# Mutating a minibinder against a HutD family protein

The target was a HutD family protein from Eubacteriales, possibly a single domain of it, and the binder was a 68-residue miniprotein. All structures and outcomes here are a model's predictions, unverified by experiment.

Target sequence: MEMRKLPREGHKVSTWSGGSTTQVYIFPEEADYGKRDFLFRVSSAGVDCNRSDFTPLPGVERHIMVLNGALRLLYEGHGEKDLAVLEQDTFSGDWHTVSLGQAQDFNLMLREGTKGCIRGLRLKAGESHTFTFFPGEKGVLLLYQGSGEANQLSLSEWDGLLCQGPGELNVRAQTDCILTLARVQQQ

Starting binder: MKKEKLVYAALGLSDEGDSYLIELEFVFKDEKGKLFRLIDDQYIVKKSKFKEEGLKIIKDNFKKQLKR

Predicted complex (target, then binder):
């Protein structure tokens, strides 16, 4: 399976009034978040304020997961959701959305009918897990906490990994780990 | 016209002490025969709230995906 390490030091970090956002991967790789010319984007935001009003993102499907802390998401006219660690929700960037609480999160943004999902996983030191990938599927892993190996590639905390299916990714934890995986089907 | 067909669904339920871990995966096939995942999700629910909240999570997710 084709793979490329996305080292921590290569992540693009943006600071805003209520926290920071780390971009782990954007596709196509020449795309720019501000121009909205991406098909999908994988990021992690540190929310250091008690209330965040989300920037509207028309036409964007959003998947959010909590990595640390907790959030309550308020979707105007579309309900609300409480998220504990590794819980997730899917919502529309068209919605007026407010988050309450402080957290580190993990986000997948999808445009133009692109299909994808996210998953979180805790592994104890010495444990392994295998992810599978369909033909035409891309995977973006973030090793949020701890250290380990993925198909013999060493990963340190905050390292990402880009995978291109078909194939399998075997992750072995060296320390206790929290990791996330976004899987996106190529159009 | 229905453009997506459910091919595979999986439900995992794991005992985590005072909570259950609920895992859900739905795999679809589009009109071109490409497989994709729509939900690959985890929920943690207190055992004391499983009948009220956990079963609702499971039911609502299946209901939503089976109607696509």
């Amino acid at each position: 399976m084709e793979m490329r390490k996305l080292p921590r030091e290569g992540h693009k970090v943006s600071t805003w009034s209520g926290g920071s956002t780390t971009q782990v991967y954007i596709f196509p790789e020449e795309a720019d978040y501000g121009k909205r010319d991406f098909l999908f984007r994988v990021s992690s935001a540190g929310v250091d304020c008690n209330r965040s009003d989300f920037t509207p993102l028309p036409g964007v499907e959003r998947h959010i997961m909590v990595l640390n802390g907790a959030l309550r998401l308020l979707y105007e006219g579309h309900g609300e959701k409480d998220l504990a660690v590794l819980e997730q929700d899917t919502f529309s960037g068209d919605w007026h959305t407010v988050s309450l609480g402080q957290a580190q999160d993990f986000n997948l943004m999808l445009r133009e009918g692109t299909k994808g999902c996210i998953r979180g996983l805790r592994l104890k030191a010495g444990e392994s897990h295998t992810f599978t990938f369909f033909p035409g599927e891309k995977g973006v892993l973030l090793l949020y906490q701890g250290s380990g190996e993925a198909n013999q590639l060493s990963l340190s905390e905050w390292d990402g990994l880009l995978c291109q299916g078909p194939g399998e990714l075997n992750v072995r934890a060296q320390t206790d780990c929290i990791l996330t995986l976004a899987r996106v089907q190529q159009q | 016209m229905k453009k997506e067909k459910l091919v595979y669904a999986a439900l995992g339920l794991s005992d985590e002490g005072d909570s259950y871990l609920i895992e859900l995966e739905f795999v679809f096939k589009d009109e071109k025969g490409k497989l994709f995942r729509l939900i690959d999700d985890q929920y943690i629910v207190k055992k004391s709230k499983f009948k009220e909240e956990g079963l609702k999570i499971i039911k609502d997710n299946f209901k939503k995906q089976l109607k696509r």

The binder began by lying against a surface made mostly of target strands. On its third strand, R37 packed against target C117, F134 and R183, hydrogen-bonded to T132 and formed a salt bridge with E137. Binder V27 and L35 also rested on F134, while K34 reached the backbone of target Q186 and Q187. On the fourth strand, Q42 hydrogen-bonded to the backbone of target G120, and the backbone of I44 to target E87. Binder E4, E23 and D40 paired with target K115, R119 and R183, respectively.

Each candidate was made from the current lead and compared with it.

## 1. E23->S and Y43->Q

In the presence of E23->S and Y43->Q, predicted binding was enhanced. Serine gave up the second strand's salt bridge to target R119, and glutamine, like tyrosine, only grazed target K81 and E87. Elsewhere, binder L21, I39 and Q42 gained packing on target L86, R119 and Q88, respectively, while L35, R37 and D40 lost contacts. The new packing may have outweighed the losses, but neither mutation can be credited alone. This became the current lead.

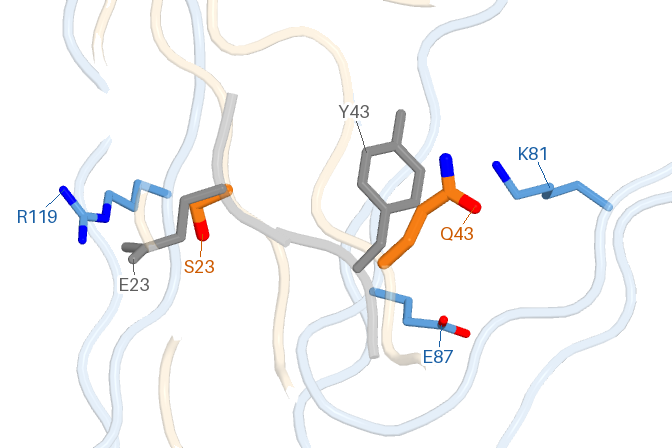
E23->S and Y43->Q near target K81, E87 and R119, with old side chains gray, new ones orange and target residues blue. Throughout, dashed lines are the polar contacts of just the one model drawn; the text counts only contacts that most of the models share.

## 2. K34->Y

K34->Y — predicted call: much worse. Lysine had hydrogen-bonded to the backbone of target Q186 and Q187; with tyrosine, the binder had no reliable placement. A flexible, positive side chain probably suited those backbone oxygens better than a rigid ring.

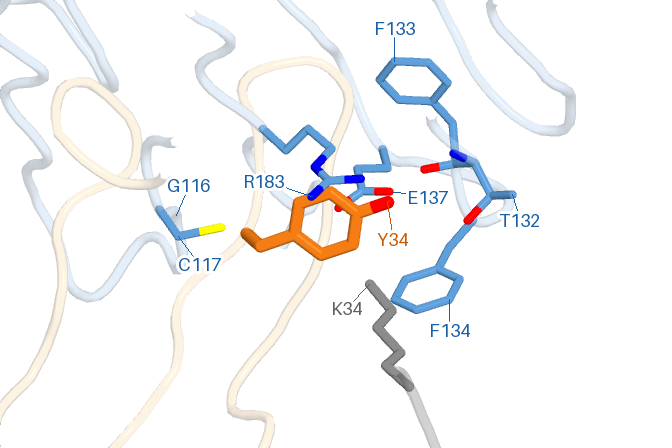
K34->Y laid onto the earlier pose, with target C117, F134 and R183.

## 3. E16->V and V27->P

Here's what E16->V and V27->P did to this binder: they sharply lowered predicted affinity. E16, on the first strand, had formed a salt bridge with target R122, and V27 had packed on target F134. No dependable pose remained. Valine cannot pair with arginine, and proline disrupts strands, so either could have been responsible.

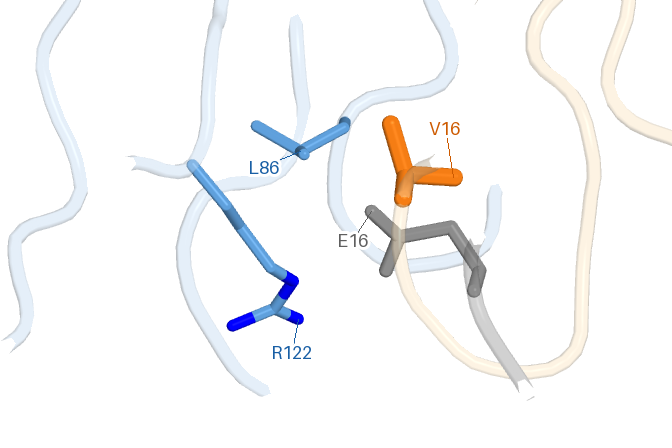
E16->V laid onto the earlier pose, with target L86 and R122.

## 4. E16->N and R68->F

When introduced into this binder, E16->N and R68->F severely impaired modelled binding, leaving its position uncertain. Phenylalanine removed a charge that had sat near the similarly positive target K115, but asparagine removed the negative partner of target R122. Their effects could not be separated.

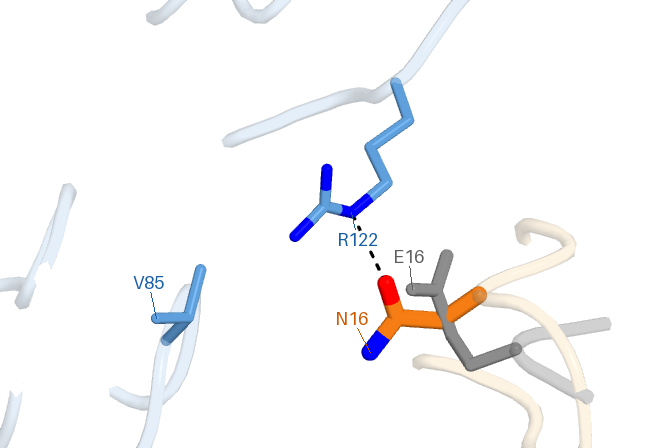
E16->N with target V85 and R122.

## 5. L21->I

With L21->I swapped in, the binder ended up far weaker in the prediction. Leucine, on the second strand, had packed against target L86, whereas the mutant had no convincing pose. Isoleucine is similarly hydrophobic but branches nearer the backbone, suggesting that shape mattered here.

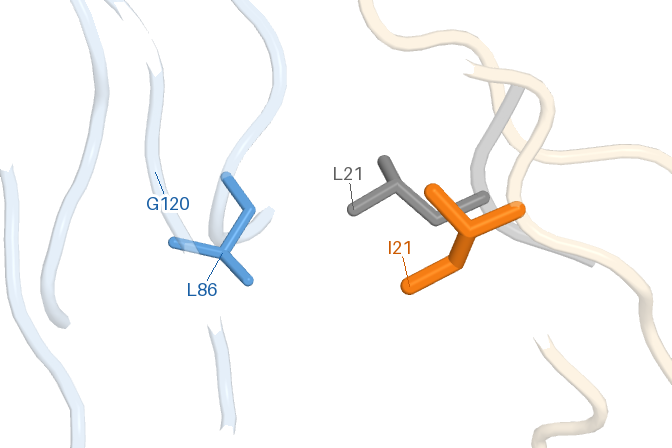
L21->I with target L86 and G120.

## 6. I39->W

In the presence of I39->W, computed binding appeared essentially unaffected. This loop residue still packed on target C117 but no longer on R119, and binder K34 lost its hydrogen bond to target Q187. The larger ring brought no evident benefit, so isoleucine stayed.

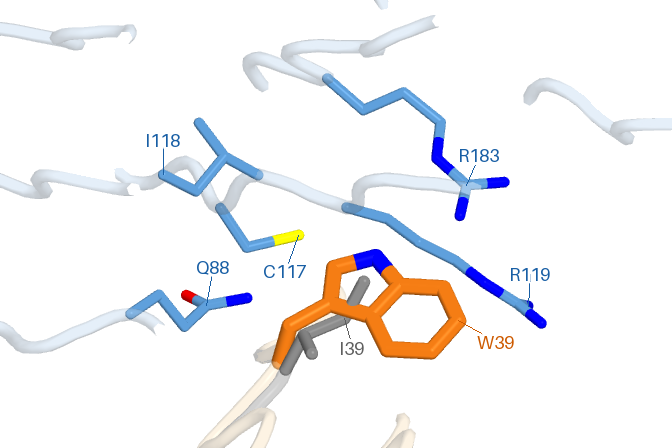
I39->W with target C117, R119 and R183.

## 7. Q42->D

Q42->D — predicted call: worse. Glutamine had packed on target Q88 and R119 and hydrogen-bonded to Q88 and the G120 backbone. With aspartate, the binder could not be placed reliably. A short, charged side chain may have been awkward in this close-packed spot.

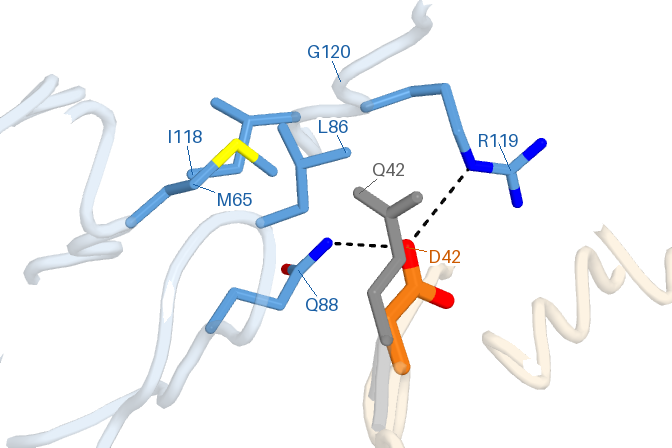
Q42->D with target Q88, R119 and G120.

## 8. L21->Y and K34->E

Together, L21->Y and K34->E greatly lowered predicted affinity, and no trustworthy pose emerged. Tyrosine put a bulky, polar-tipped ring where leucine had met target L86. Glutamate lacked lysine's ability to donate hydrogen bonds to the backbone of target Q186 and Q187. Both positions had already proved sensitive on their own.

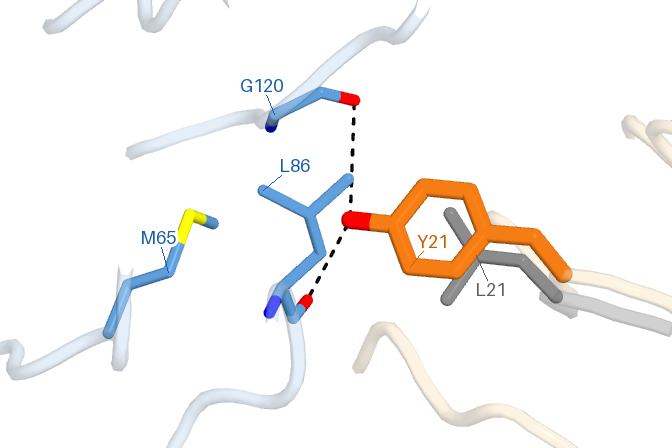
L21->Y with target M65, L86 and G120.

## 9. S19->K and I44->L

Introducing S19->K and I44->L improved modelled binding. Position 19 made no lasting target contact before or after, and L44 kept isoleucine's packing and backbone hydrogen bond with target E87. Binder R37 regained a hydrogen bond to target T132, but the contacts at the mutated sites did not explain the gain. Both mutations entered the current lead.

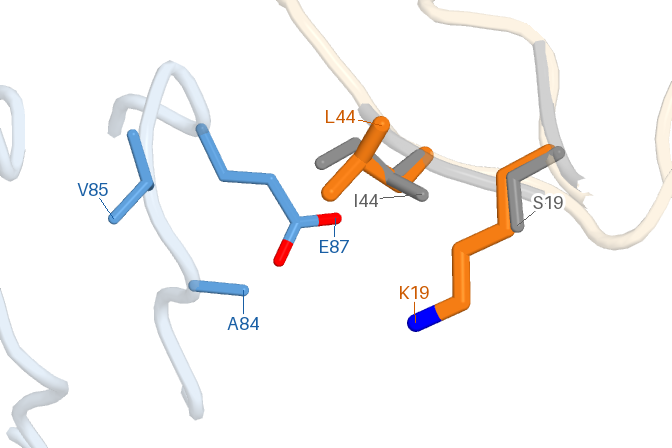
I44->L and S19->K, with target A84, V85 and E87.

## 10. E16->D and E25->R

Swapping in E16->D and E25->R gave a much weaker predicted binder with no settled pose. Aspartate kept the charge that paired with target R122, but shortened its reach. E25 had only brushed target R183, and arginine there may have introduced repulsion.

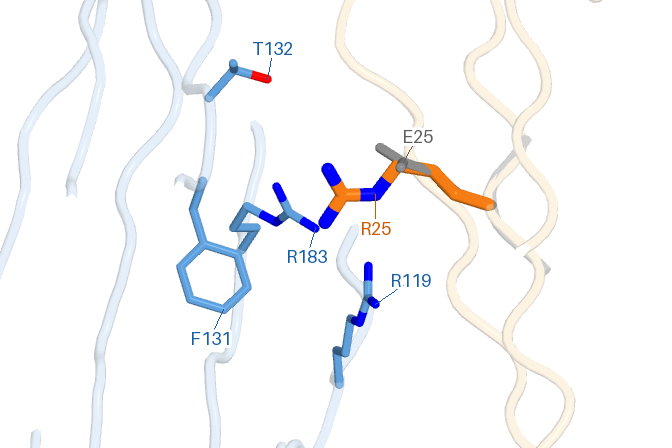
E25->R laid onto the earlier pose, with target R119, T132 and R183.

## 11. R37->Y

With R37->Y, predicted binding was diminished. Tyrosine still packed on target F134 and R183, but lost the C117 packing, the hydrogen bonds to T132 and the salt bridge with E137. Those interactions apparently outweighed the cost of keeping arginine near positive R183.

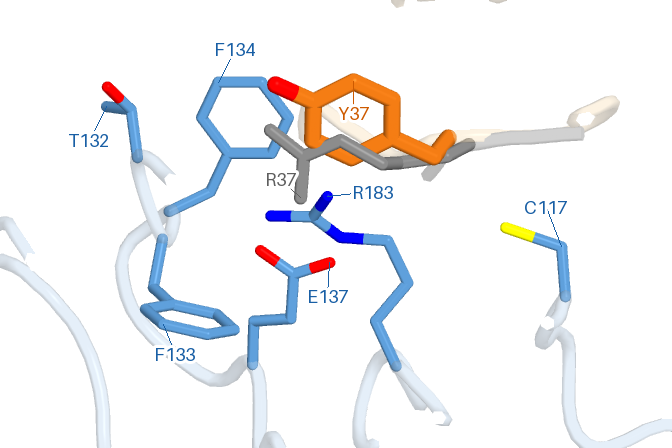
R37->Y with target C117, T132, F134, E137 and R183.

## 12. E16->V and L21->F

E16->V with L21->F — predicted call: much worse. Valine lost the salt bridge to target R122, although phenylalanine still packed on target L86. Binder R37 loosened from target C117 and T132, and Q42 lost a backbone-to-backbone hydrogen bond with target Q88. The disturbance thus spread across the interface, though which mutation caused it was unclear.

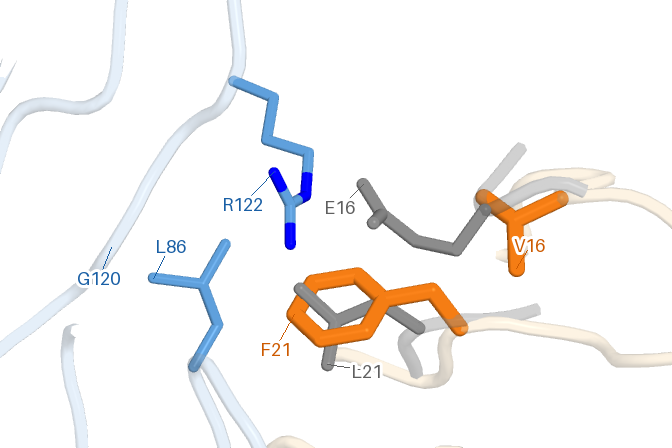
L21->F and E16->V with target L86, G120 and R122.

## 13. R37->Q and L38->N

Here's what R37->Q and L38->N did: they cut predicted affinity steeply and left the pose unresolved. Glutamine lacked arginine's reach and its charge for target E137. L38 had scarcely met target C117, but asparagine favors strands less and might have unsettled the binder itself.

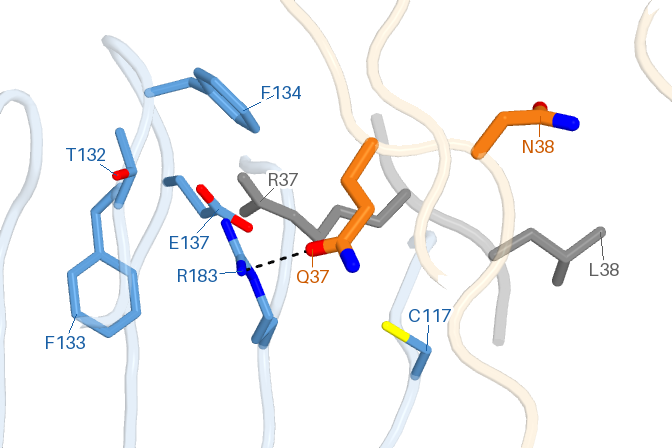
R37->Q and L38->N with target C117, T132, F134 and E137.

## 14. E16->D and Q42->N

When introduced together, E16->D and Q42->N impaired modelled binding. D16 preserved the salt bridge to target R122. N42, however, lost glutamine's hydrogen bonds and packing, merely skimming target Q88, G120 and their neighbors, and binder R37 lost a hydrogen bond to target T132. The contacts pointed toward position 42 without isolating it.

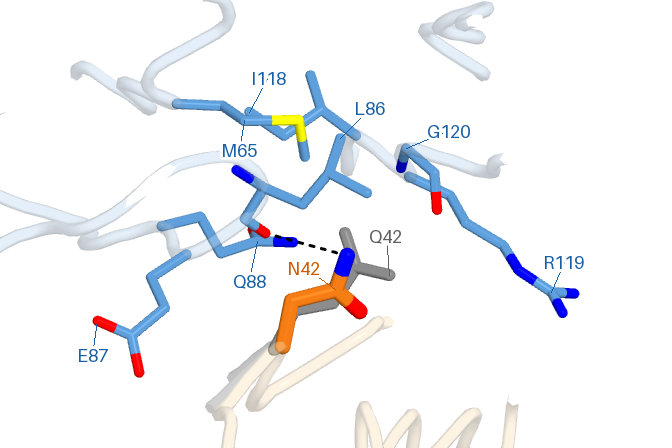
Q42->N with target L86, Q88, R119 and G120.

## 15. Q42->L

Swapping in Q42->L left a far weaker binder by prediction. Leucine packed on target Q88, but the hydrogen bonds to Q88 and G120 disappeared, including the one between backbones, as did packing on R119. Its branched side chain may have held the strands apart.

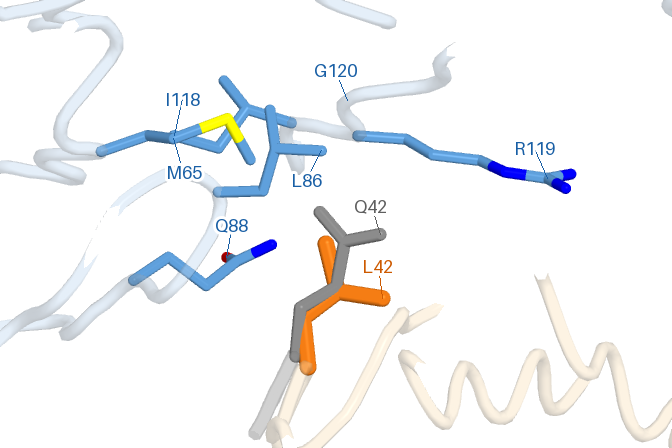
Q42->L with target Q88, R119 and G120.

## 16. Q42->A

In the presence of Q42->A, predicted binding was enhanced. Alanine gave up glutamine's side-chain hydrogen bonds and R119 contact, yet kept the backbone pairing and packing with target Q88. Binder D40 gained backbone hydrogen bonding with target T90, although R37 lost a hydrogen bond to T132.

Aspartate, asparagine and leucine all branch closer to the backbone than glutamine does, and may have crowded this spot, whereas alanine plausibly let the chains settle together. It joined the current lead.

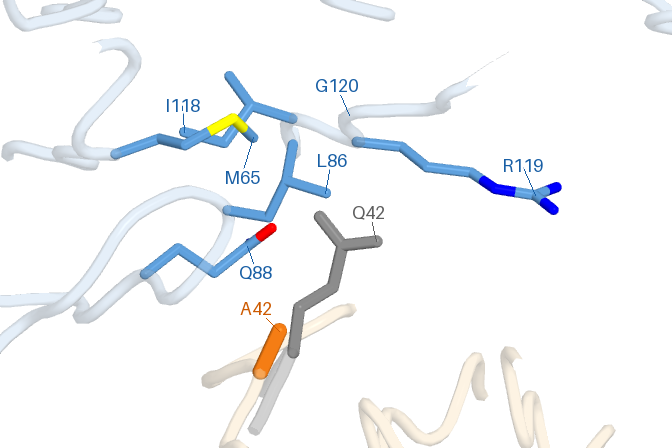
Q42->A with target Q88, R119 and G120.

## 17. G12->A

G12->A — predicted call: better. Neither residue at this first-strand position made sustained target contact, and binder R37 lost some packing on target E137, so contacts did not account for the result. Alanine may have steadied the strand by limiting backbone flexibility. The mutation was carried forward.

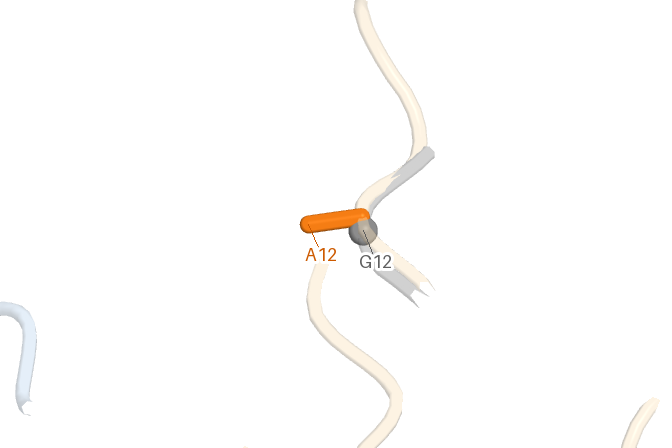
G12->A, with no target residue close enough to be drawn.

## 18. E16->V and R37->D

The pair E16->V and R37->D lowered predicted affinity drastically, leaving no credible pose. It removed the binder's partners for both target R122 and E137, and put a negative charge where E137 could repel it. The current lead was retained.

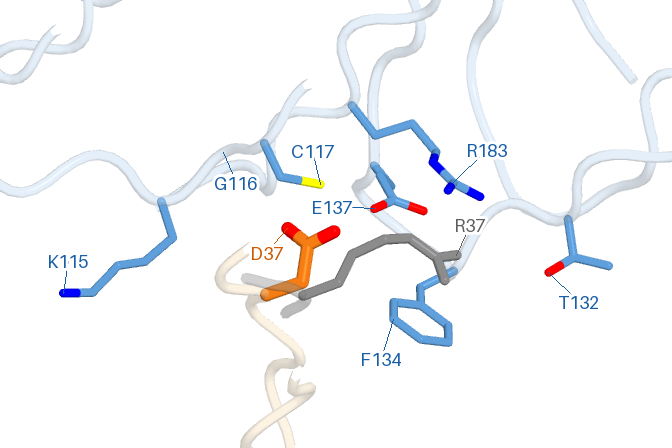
R37->D laid onto the earlier pose, with target T132, F134, E137 and R183.

## The final design

Candidate 17 was the best overall, carrying G12->A, S19->K, E23->S, Q42->A, Y43->Q and I44->L. Its predicted binding was far better than the starting design's, and its interface was modelled with confidence.

Final binder: MKKEKLVYAALALSDEGDKYLISLEFVFKDEKGKLFRLIDDAQLVKKSKFKEEGLKIIKDNFKKQLKR

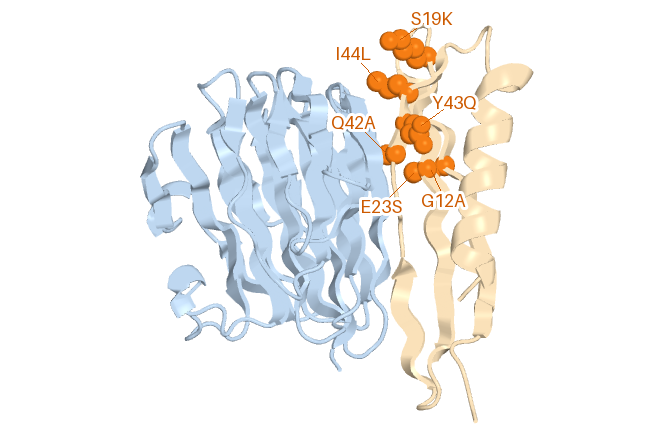
The final complex, with the target pale blue, the binder pale orange and side chains that differ from the start as orange spheres.

## What this target wants from a binder

The predictions favored close backbone contact between binder positions 40, 42 and 44 and target T90, Q88 and E87, respectively. Alanine served best at 42, ahead of glutamine. Beside it, Q43 ultimately hydrogen-bonded to target K81.

They also favored long, positive side chains on the third strand: R37 for target T132 and E137, and K34 for the backbone at Q187. Nonpolar packing came from binder L21 on target L86, V27 and L35 on F134, and I39 on C117, where tryptophan was also tolerated. An acidic residue at 16 facing target R122 appeared worth keeping, although that position was never mutated alone.

The predictions disfavored aspartate, leucine and probably asparagine at 42, tyrosine at 34 or 37, and even isoleucine at 21. Every candidate that replaced L21, K34 or R37 fared worse, so those residues are best preserved.